The target is small ribosomal subunit protein uS17 from unclassified Candidatus Dependentiae.

Target sequence: MAASKQVKKEQKTTVGVVVSSGKMQKTVAVQVTRQFAHPLYKKVVRVRKTYKVHDEQEQARSGDIVEIYEGRHMSKTKYMYLSRVVTPAA

Starting nanobody binder, numbered sequentially along its chain: QVQLQESGGGLVQAGGSLRLSCAVSGSLSSNYVLGWYRQAPGKQREFVASIDSDDYTNYRDSVKGRFTISRDNAKNTVYLQMNSLKPEDTAVYYCNALDIPDYYYSDYKLYWGQGTQVTVSS

The two are predicted to dock like this:
Amino acid sequence: MAASKQVKKEQKTTVGVVVSSGKMQKTVAVQVTRQFAHPLYKKVVRVRKTYKVHDEQEQARSGDIVEIYEGRHMSKTKYMYLSRVVTPAA
Amino acid sequence: QVQLQESGGGLVQAGGSLRLSCAVSGSLSSNYVLGWYRQAPGKQREFVASIDSDDYTNYRDSVKGRFTISRDNAKNTVYLQMNSLKPEDTAVYYCNALDIPDYYYSDYKLYWGQGTQVTVSS
């Protein structure tokens, strides 16, 4: 029996909407609204945050629904990366 | 679970106005985005406008100042008011809903309507 290779990729992605494209090279602005319990107050809060998302192949356009993830070893600023475009292209 | 039905399309002369409606049946979570997209024959579907559950709006540059997205929560309906229409606005217009109850696990639902035709004659 050949050794099986199991790779479990725990990729935490989130969904957002591209709100700006074409202003920065290989970068889109993606708005994400998320819910979480505040660690001190235990209230559910909703936070809208816009991320600068790396889009190496410039495939995302304004209005697209996209999946993004946080990359490891970010330098001075956290970078989010485009995982895929969810909006169907006709 | 969620269904979207567009209405209000039709034939209009350039410079005219139309109001599109999108009736939402079923329940969205407290965290969602409603949007309008359009597709002309032989072209890719393109974004027009969106409004989120906090009434935050975004518009395609070519429609800013002419189109307005709005929402009536009592009627569970989203609208697209289209003013100063141009022949290049001719397309099938689609409503969609992006429901995002939990962003940690990419647990979202994306719903599309059937589309409504808008034709702008010169």

Every structure and every effect on binding described here comes from computation rather than experiment.

Is the mutant with D54Q in CDR2 and I100Y, Y103Q and Y108M in CDR3 predicted to bind more strongly than the starting binder?

Result: No, it appears to bind more weakly, and no reliable pose emerges. In the starting binder, D54 forms salt bridges with target R46 and R48, I100 rests on V15, and Y103 grazes Q35. Binder Y108 lies against V15, E67 and V86 and hydrogen-bonds to E67 and R84. Losing the aspartate's charge and the Y108 hydroxyl may both hurt.

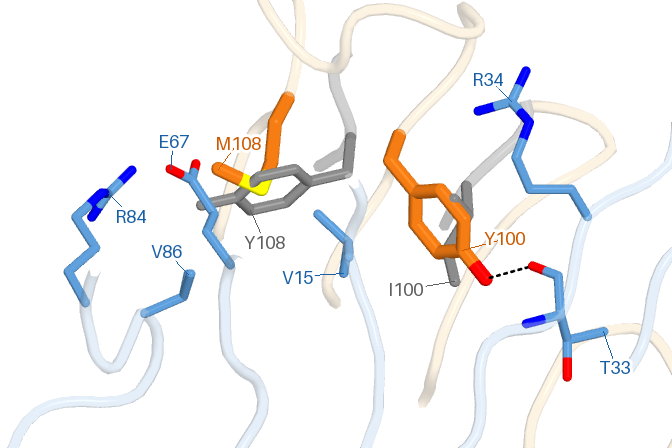
Binder swaps Y108M and I100Y near target V15, E67, R84 and V86, with old side chains gray, new ones orange and target residues blue. In every panel, a dashed line is a polar contact in that particular model; the discussion ignores those that don't recur across predictions.

True or false: S106L with Y108D, both in CDR3, is predicted to weaken binding.

Result: True, the modelled binding is far weaker, with no dependable placement. Leucine cannot make the hydrogen bond from binder S106 to the backbone of target T13. Aspartate removes the ring at 108 and could repel target E67.

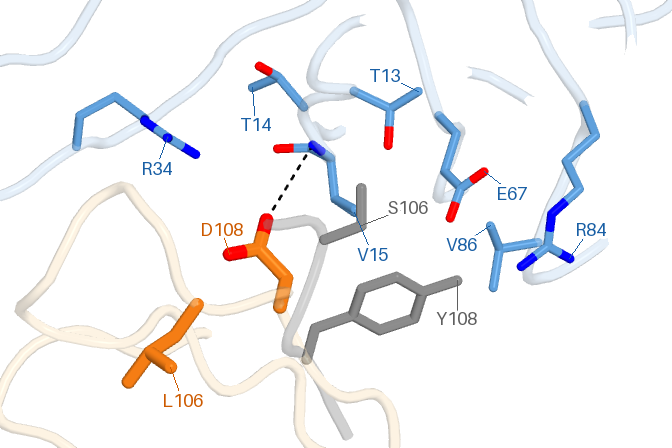
Y108D and S106L with target T13, V15, E67 and R84.

Would the Y103A, Y104S mutant be expected to bind less well than the running best?

Result: No, it is predicted to bind better and becomes the running best. Of these CDR3 tyrosines, Y103 only brushes target Q35 and Y104 has no steady partner. Now A103 makes a backbone-to-backbone hydrogen bond with target V15, and S104 hydrogen-bonds to R34. Smaller side chains plausibly let the loop settle against the target's strand, although binder V33 loses its packing on V17.

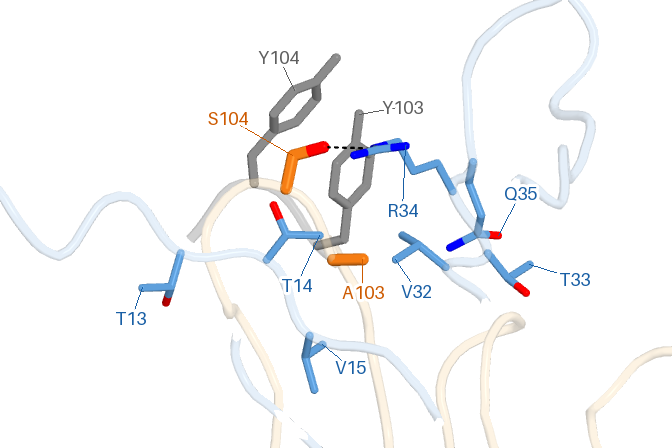
Y103A and Y104S with target V15, R34 and Q35.

Is the mutant with Y56T in CDR2 and L98I, I100L and S106R in CDR3 predicted to bind more strongly?

Result: No, it appears to bind far more weakly and finds no convincing pose. In the running best, binder Y56, L98 and I100 rest on target Q31, I65 and V15, respectively. Binder S106 hydrogen-bonds to T13 and the backbone of T14. A long arginine may not fit so close to the target's backbone, but the other swaps could share the blame.

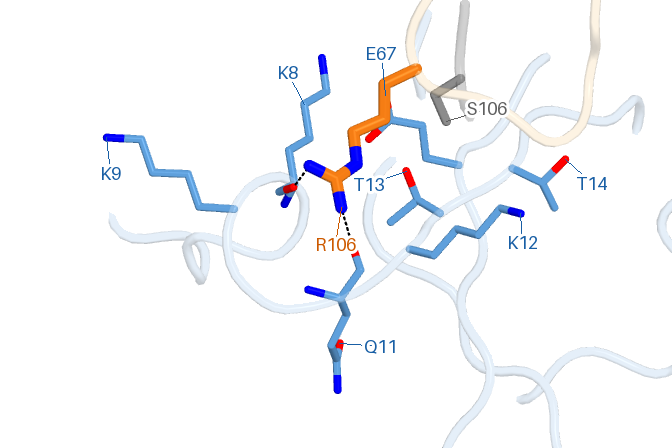
S106R with target K12, T13, T14 and E67.

True or false: L98F with S106I is predicted to weaken binding.

Result: True, predicted binding falls sharply, and the pose is uncertain. Phenylalanine is bulkier than the binder leucine that fits against target I65, while isoleucine replaces the hydrogen-bonding hydroxyl at 106 with a branched hydrocarbon. Crowding at either site is plausible.

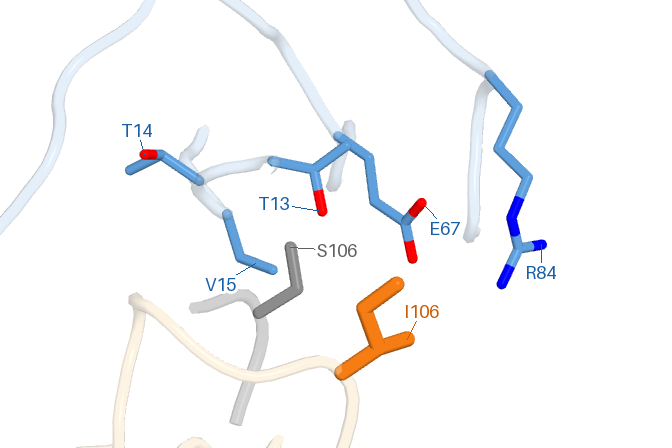
S106I with target T13, T14 and E67.

Would the mutant with N31I in CDR1 and D52E in CDR2 be expected to bind less well than the running best?

Result: Yes, less well in the model. Binder I31 still touches target Q35 but loses the asparagine's hydrogen bond to the T33 backbone and its contact with R46. Binder E52 keeps the salt bridge to R48 and adds a hydrogen bond to T33, which apparently does not compensate.

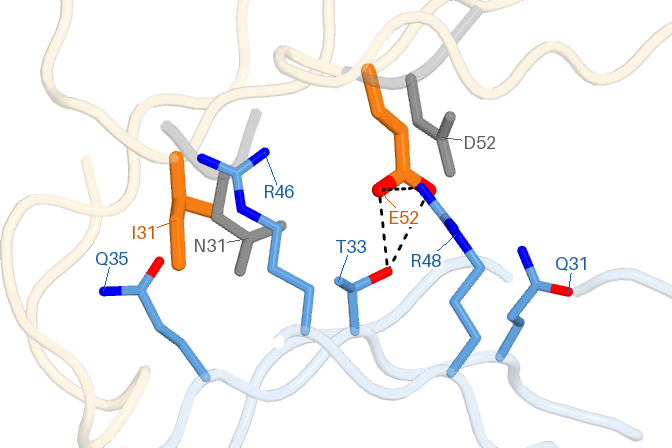
N31I and D52E with target T33, Q35, R46 and R48.

Is the I100D, A103E mutant predicted to bind more strongly?

Result: No, it appears far weaker and cannot be placed with confidence. In the running best, both CDR3 residues meet target V15, I100 through its side chain and A103 through its backbone. Carboxylates are costly to strip of water and probably suit this nonpolar spot poorly.

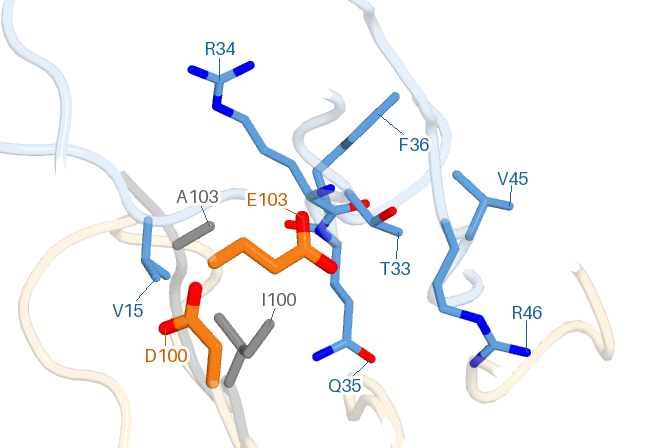
A103E and I100D laid onto the earlier design's pose, with target V15, R34 and Q35.

True or false: combining L98R, S104T, S106N and Y108F in CDR3 is predicted to weaken binding.

Result: True, the computed binding is much weaker, with no trustworthy pose. Arginine puts a charge where binder L98 meets target I65, and both serines, which hydrogen-bond to R34 and T13, grow larger. Phenylalanine keeps the ring at 108 but lacks the hydroxyl for bonding to E67 and R84. The individual costs cannot be separated.

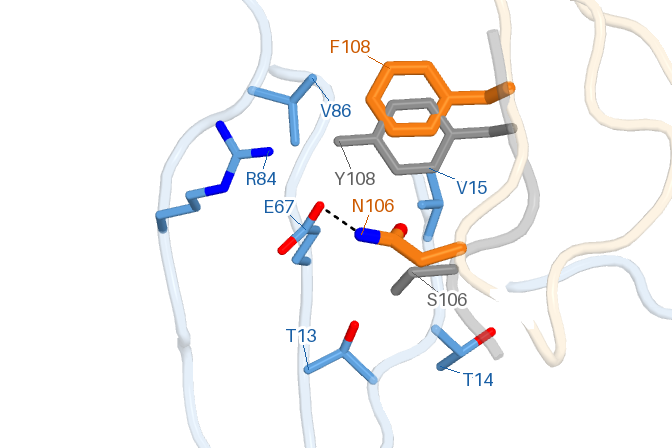
Y108F and S106N with target T13, E67, R84 and V86.

Would the mutant with V33I in CDR1 and A103Y, S104Y and K109Y in CDR3 be expected to bind less well than the running best?

Result: Yes, it is predicted to bind less well. The restored binder Y103 leans on target R34 but loses the backbone bond to V15, and Y104 gives up the hydrogen bond to R34 for faint contact with K12 and T13. Binder residue 33 still only skims V17, and 109 still has no steady partner, so the loss probably comes from the tyrosines at 103 and 104.

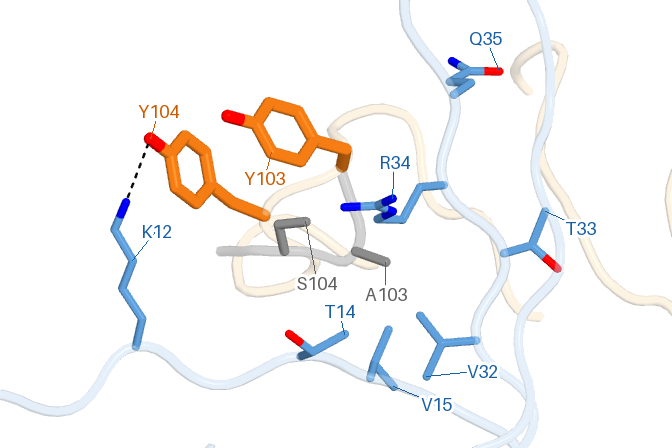
A103Y and S104Y with target K12, V15 and R34.

Is the N31L, D52Y, P101A, S106R mutant, which spans all three CDRs, predicted to bind more strongly?

Result: No, it appears to bind more weakly, in a shifted pose. Binder L31 and A101 have no steady contacts, and Y52 trades the salt bridge with target R48 for packing on T33. Binder R106 loses the serine's bonds to T13 and T14 and merely brushes V7, K9 and E10. Binder Y32 gains a hold on T33, but S30 lets go of Q35 and R46.

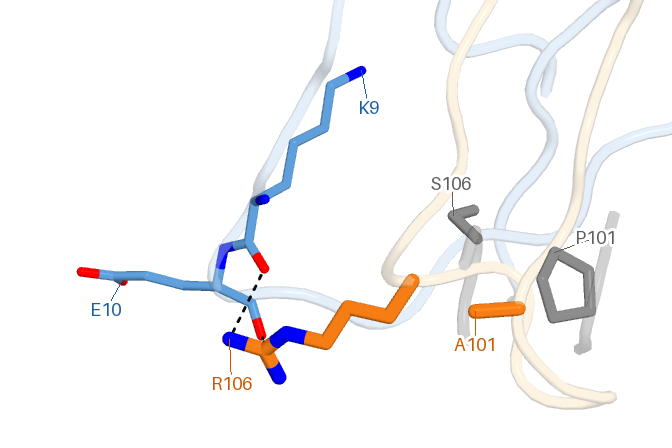
S106R and P101A with target K9 and E10, the old binder laid onto the new pose.

True or false: V33L with S104D is predicted to weaken binding.

Result: False, the predicted binding is stronger, and both swaps enter the running best. Binder L33 packs against target V17, which valine hardly reaches. Binder D104 turns the serine's hydrogen bond with R34 into a salt bridge, hydrogen-bonds to T14 and touches K12. An acid suits these basic neighbours, though either swap may contribute.

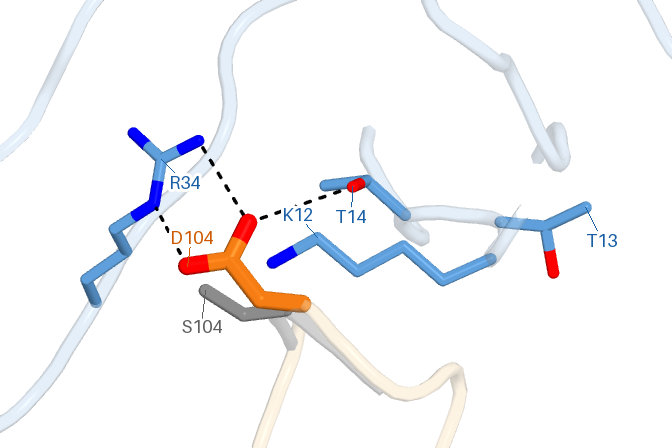
S104D with target K12, T14 and R34.

Would the N31D, Y108R mutant be expected to bind less well than the running best?

Result: Yes, far less well by prediction, and no clear pose is found. Aspartate lacks the amide group with which binder N31 can donate a hydrogen bond to the target's T33 backbone. Arginine at 108 might pair with target E67, but it could also repel R84, and it removes the ring lying on V15 and V86.

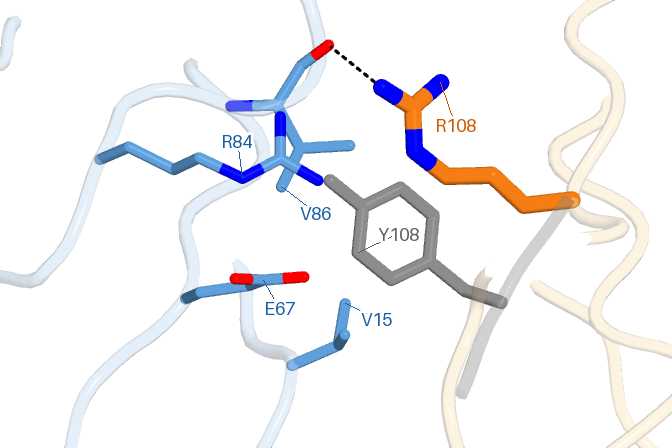
Y108R with target V15, E67, R84 and V86.

Is the N96D, L98M mutant predicted to bind more strongly?

Result: No, it appears to bind far more weakly, in a different pose. In the running best, these CDR3 residues sit by target I65, with N96 also grazing T87. Now binder D96 touches L40 and hydrogen-bonds to Y41, while M98 lies against F36 and H38. The move suggests that the original fit is disturbed.

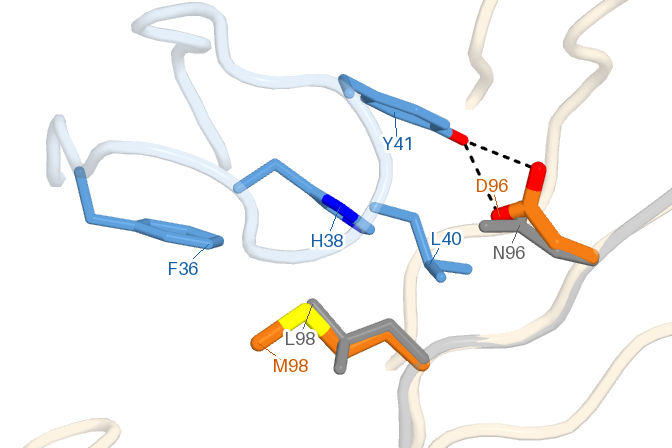
N96D and L98M with target F36, H38, L40 and Y41, the old binder laid onto the new pose.

True or false: L98E with L110V, both in CDR3, is predicted to weaken binding.

Result: True, the modelled binding drops steeply, leaving no credible pose. Glutamate brings a charge to the binder's nonpolar contact with target I65. That seems a likelier cause than shortening L110, which only just reaches V86.

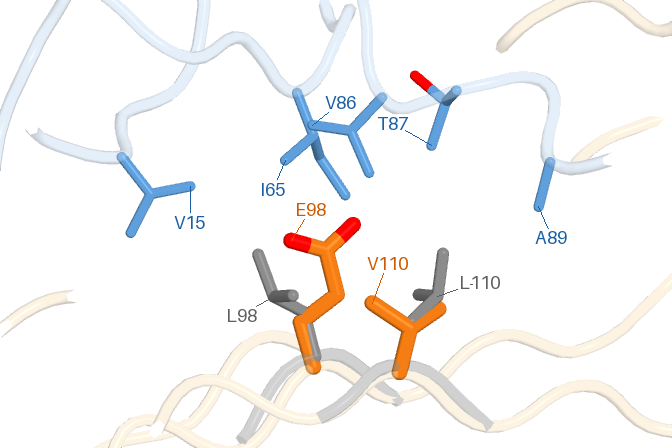
L98E and L110V laid onto the earlier design's pose, with target V15, I65, V86 and T87.

Would the mutant with S30G in CDR1 and N96K in CDR3 be expected to bind less well than the running best?

Result: Yes, much less well in the model, with no well-defined pose. Binder S30 hydrogen-bonds to target Q35 and, through a backbone bond, to R46. Glycine removes its hydroxyl and may loosen the loop, while lysine adds length and charge at 96, near target I65 and T87.

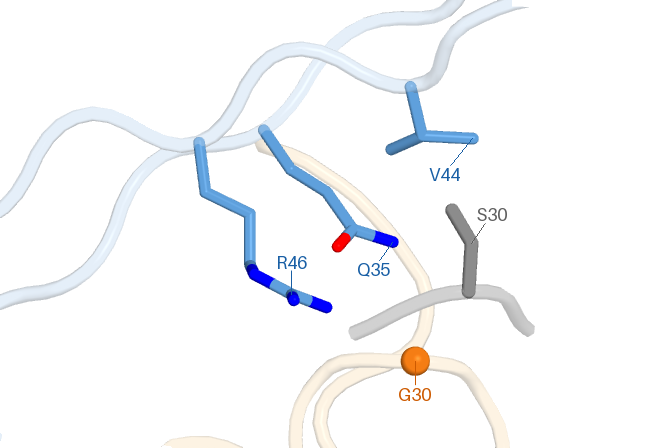
S30G with target Q35, V44 and R46.

Is the Y56I, I100V mutant predicted to bind more strongly?

Result: No, it appears comparable, so the running best stays. Binder V100 packs on target V15 as isoleucine does. Binder I56 makes lighter contact with R48 than tyrosine, which suggests that this ring is dispensable.

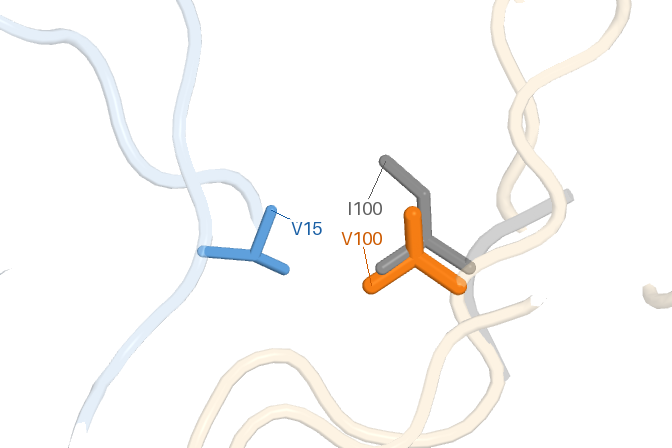
I100V with target V15.

True or false: combining P101L, Y105H, S106A and D107I in CDR3 is predicted to weaken binding.

Result: False, it is predicted to bind more strongly, and all four swaps are kept. Binder A106 loses the serine's side-chain hydrogen bonds but keeps the backbone pairing with target T13 and packs on T13 and E67. Small size therefore seems to matter more here than the hydroxyl. Binder L101 loses a backbone bond to Q35, H105 brushes T13 where tyrosine rests on K12, and residue 107 still has no steady partner. The contacts do not clearly explain the gain.

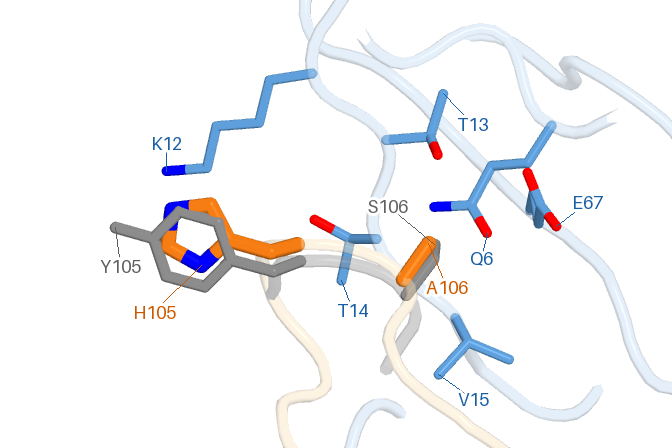
S106A and Y105H with target K12, T13 and E67.

This mutant is the best overall, carrying V33L, P101L, Y103A, Y104D, Y105H, S106A and D107I. Its predicted binding is far better than the starting binder's, and its modelled interface is moderately confident.

Final binder sequence: QVQLQESGGGLVQAGGSLRLSCAVSGSLSSNYLLGWYRQAPGKQREFVASIDSDDYTNYRDSVKGRFTISRDNAKNTVYLQMNSLKPEDTAVYYCNALDILDADHAIYKLYWGQGTQVTVSS

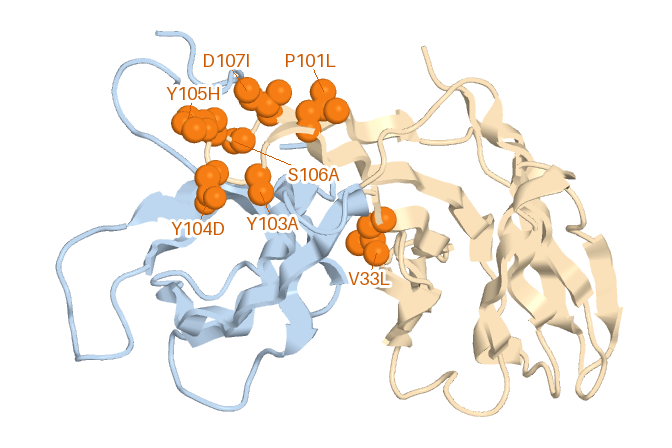
The final complex, with the target pale blue, the binder pale orange and side chains that differ from the start as orange spheres.

The predictions favor a CDR3 that pairs backbone to backbone with target V15 and T13, using alanine at binder 103 and alanine or serine at 106. They favor aspartate at 104 for target R34 and tyrosine at 108, whose ring covers V15 and V86 while its hydroxyl reaches E67 and R84. Nonpolar contacts come from leucines at binder 33 and 98, against target V17 and I65, with isoleucine or valine tolerated at 100.

Elsewhere, the favored binder keeps aspartates at 52 and 54 for target R46 and R48, and polar S30 and N31 for Q35 and the T33 backbone. Its framework residues Y37, F47 and W112 meet target G63, S62 and T87. The changes to avoid are bulk at binder 103 or 106, charge at 96 or 100, and replacement of N31, L98 or Y108. Since every mutant combines swaps, each preference is an inference from the pattern across mutants.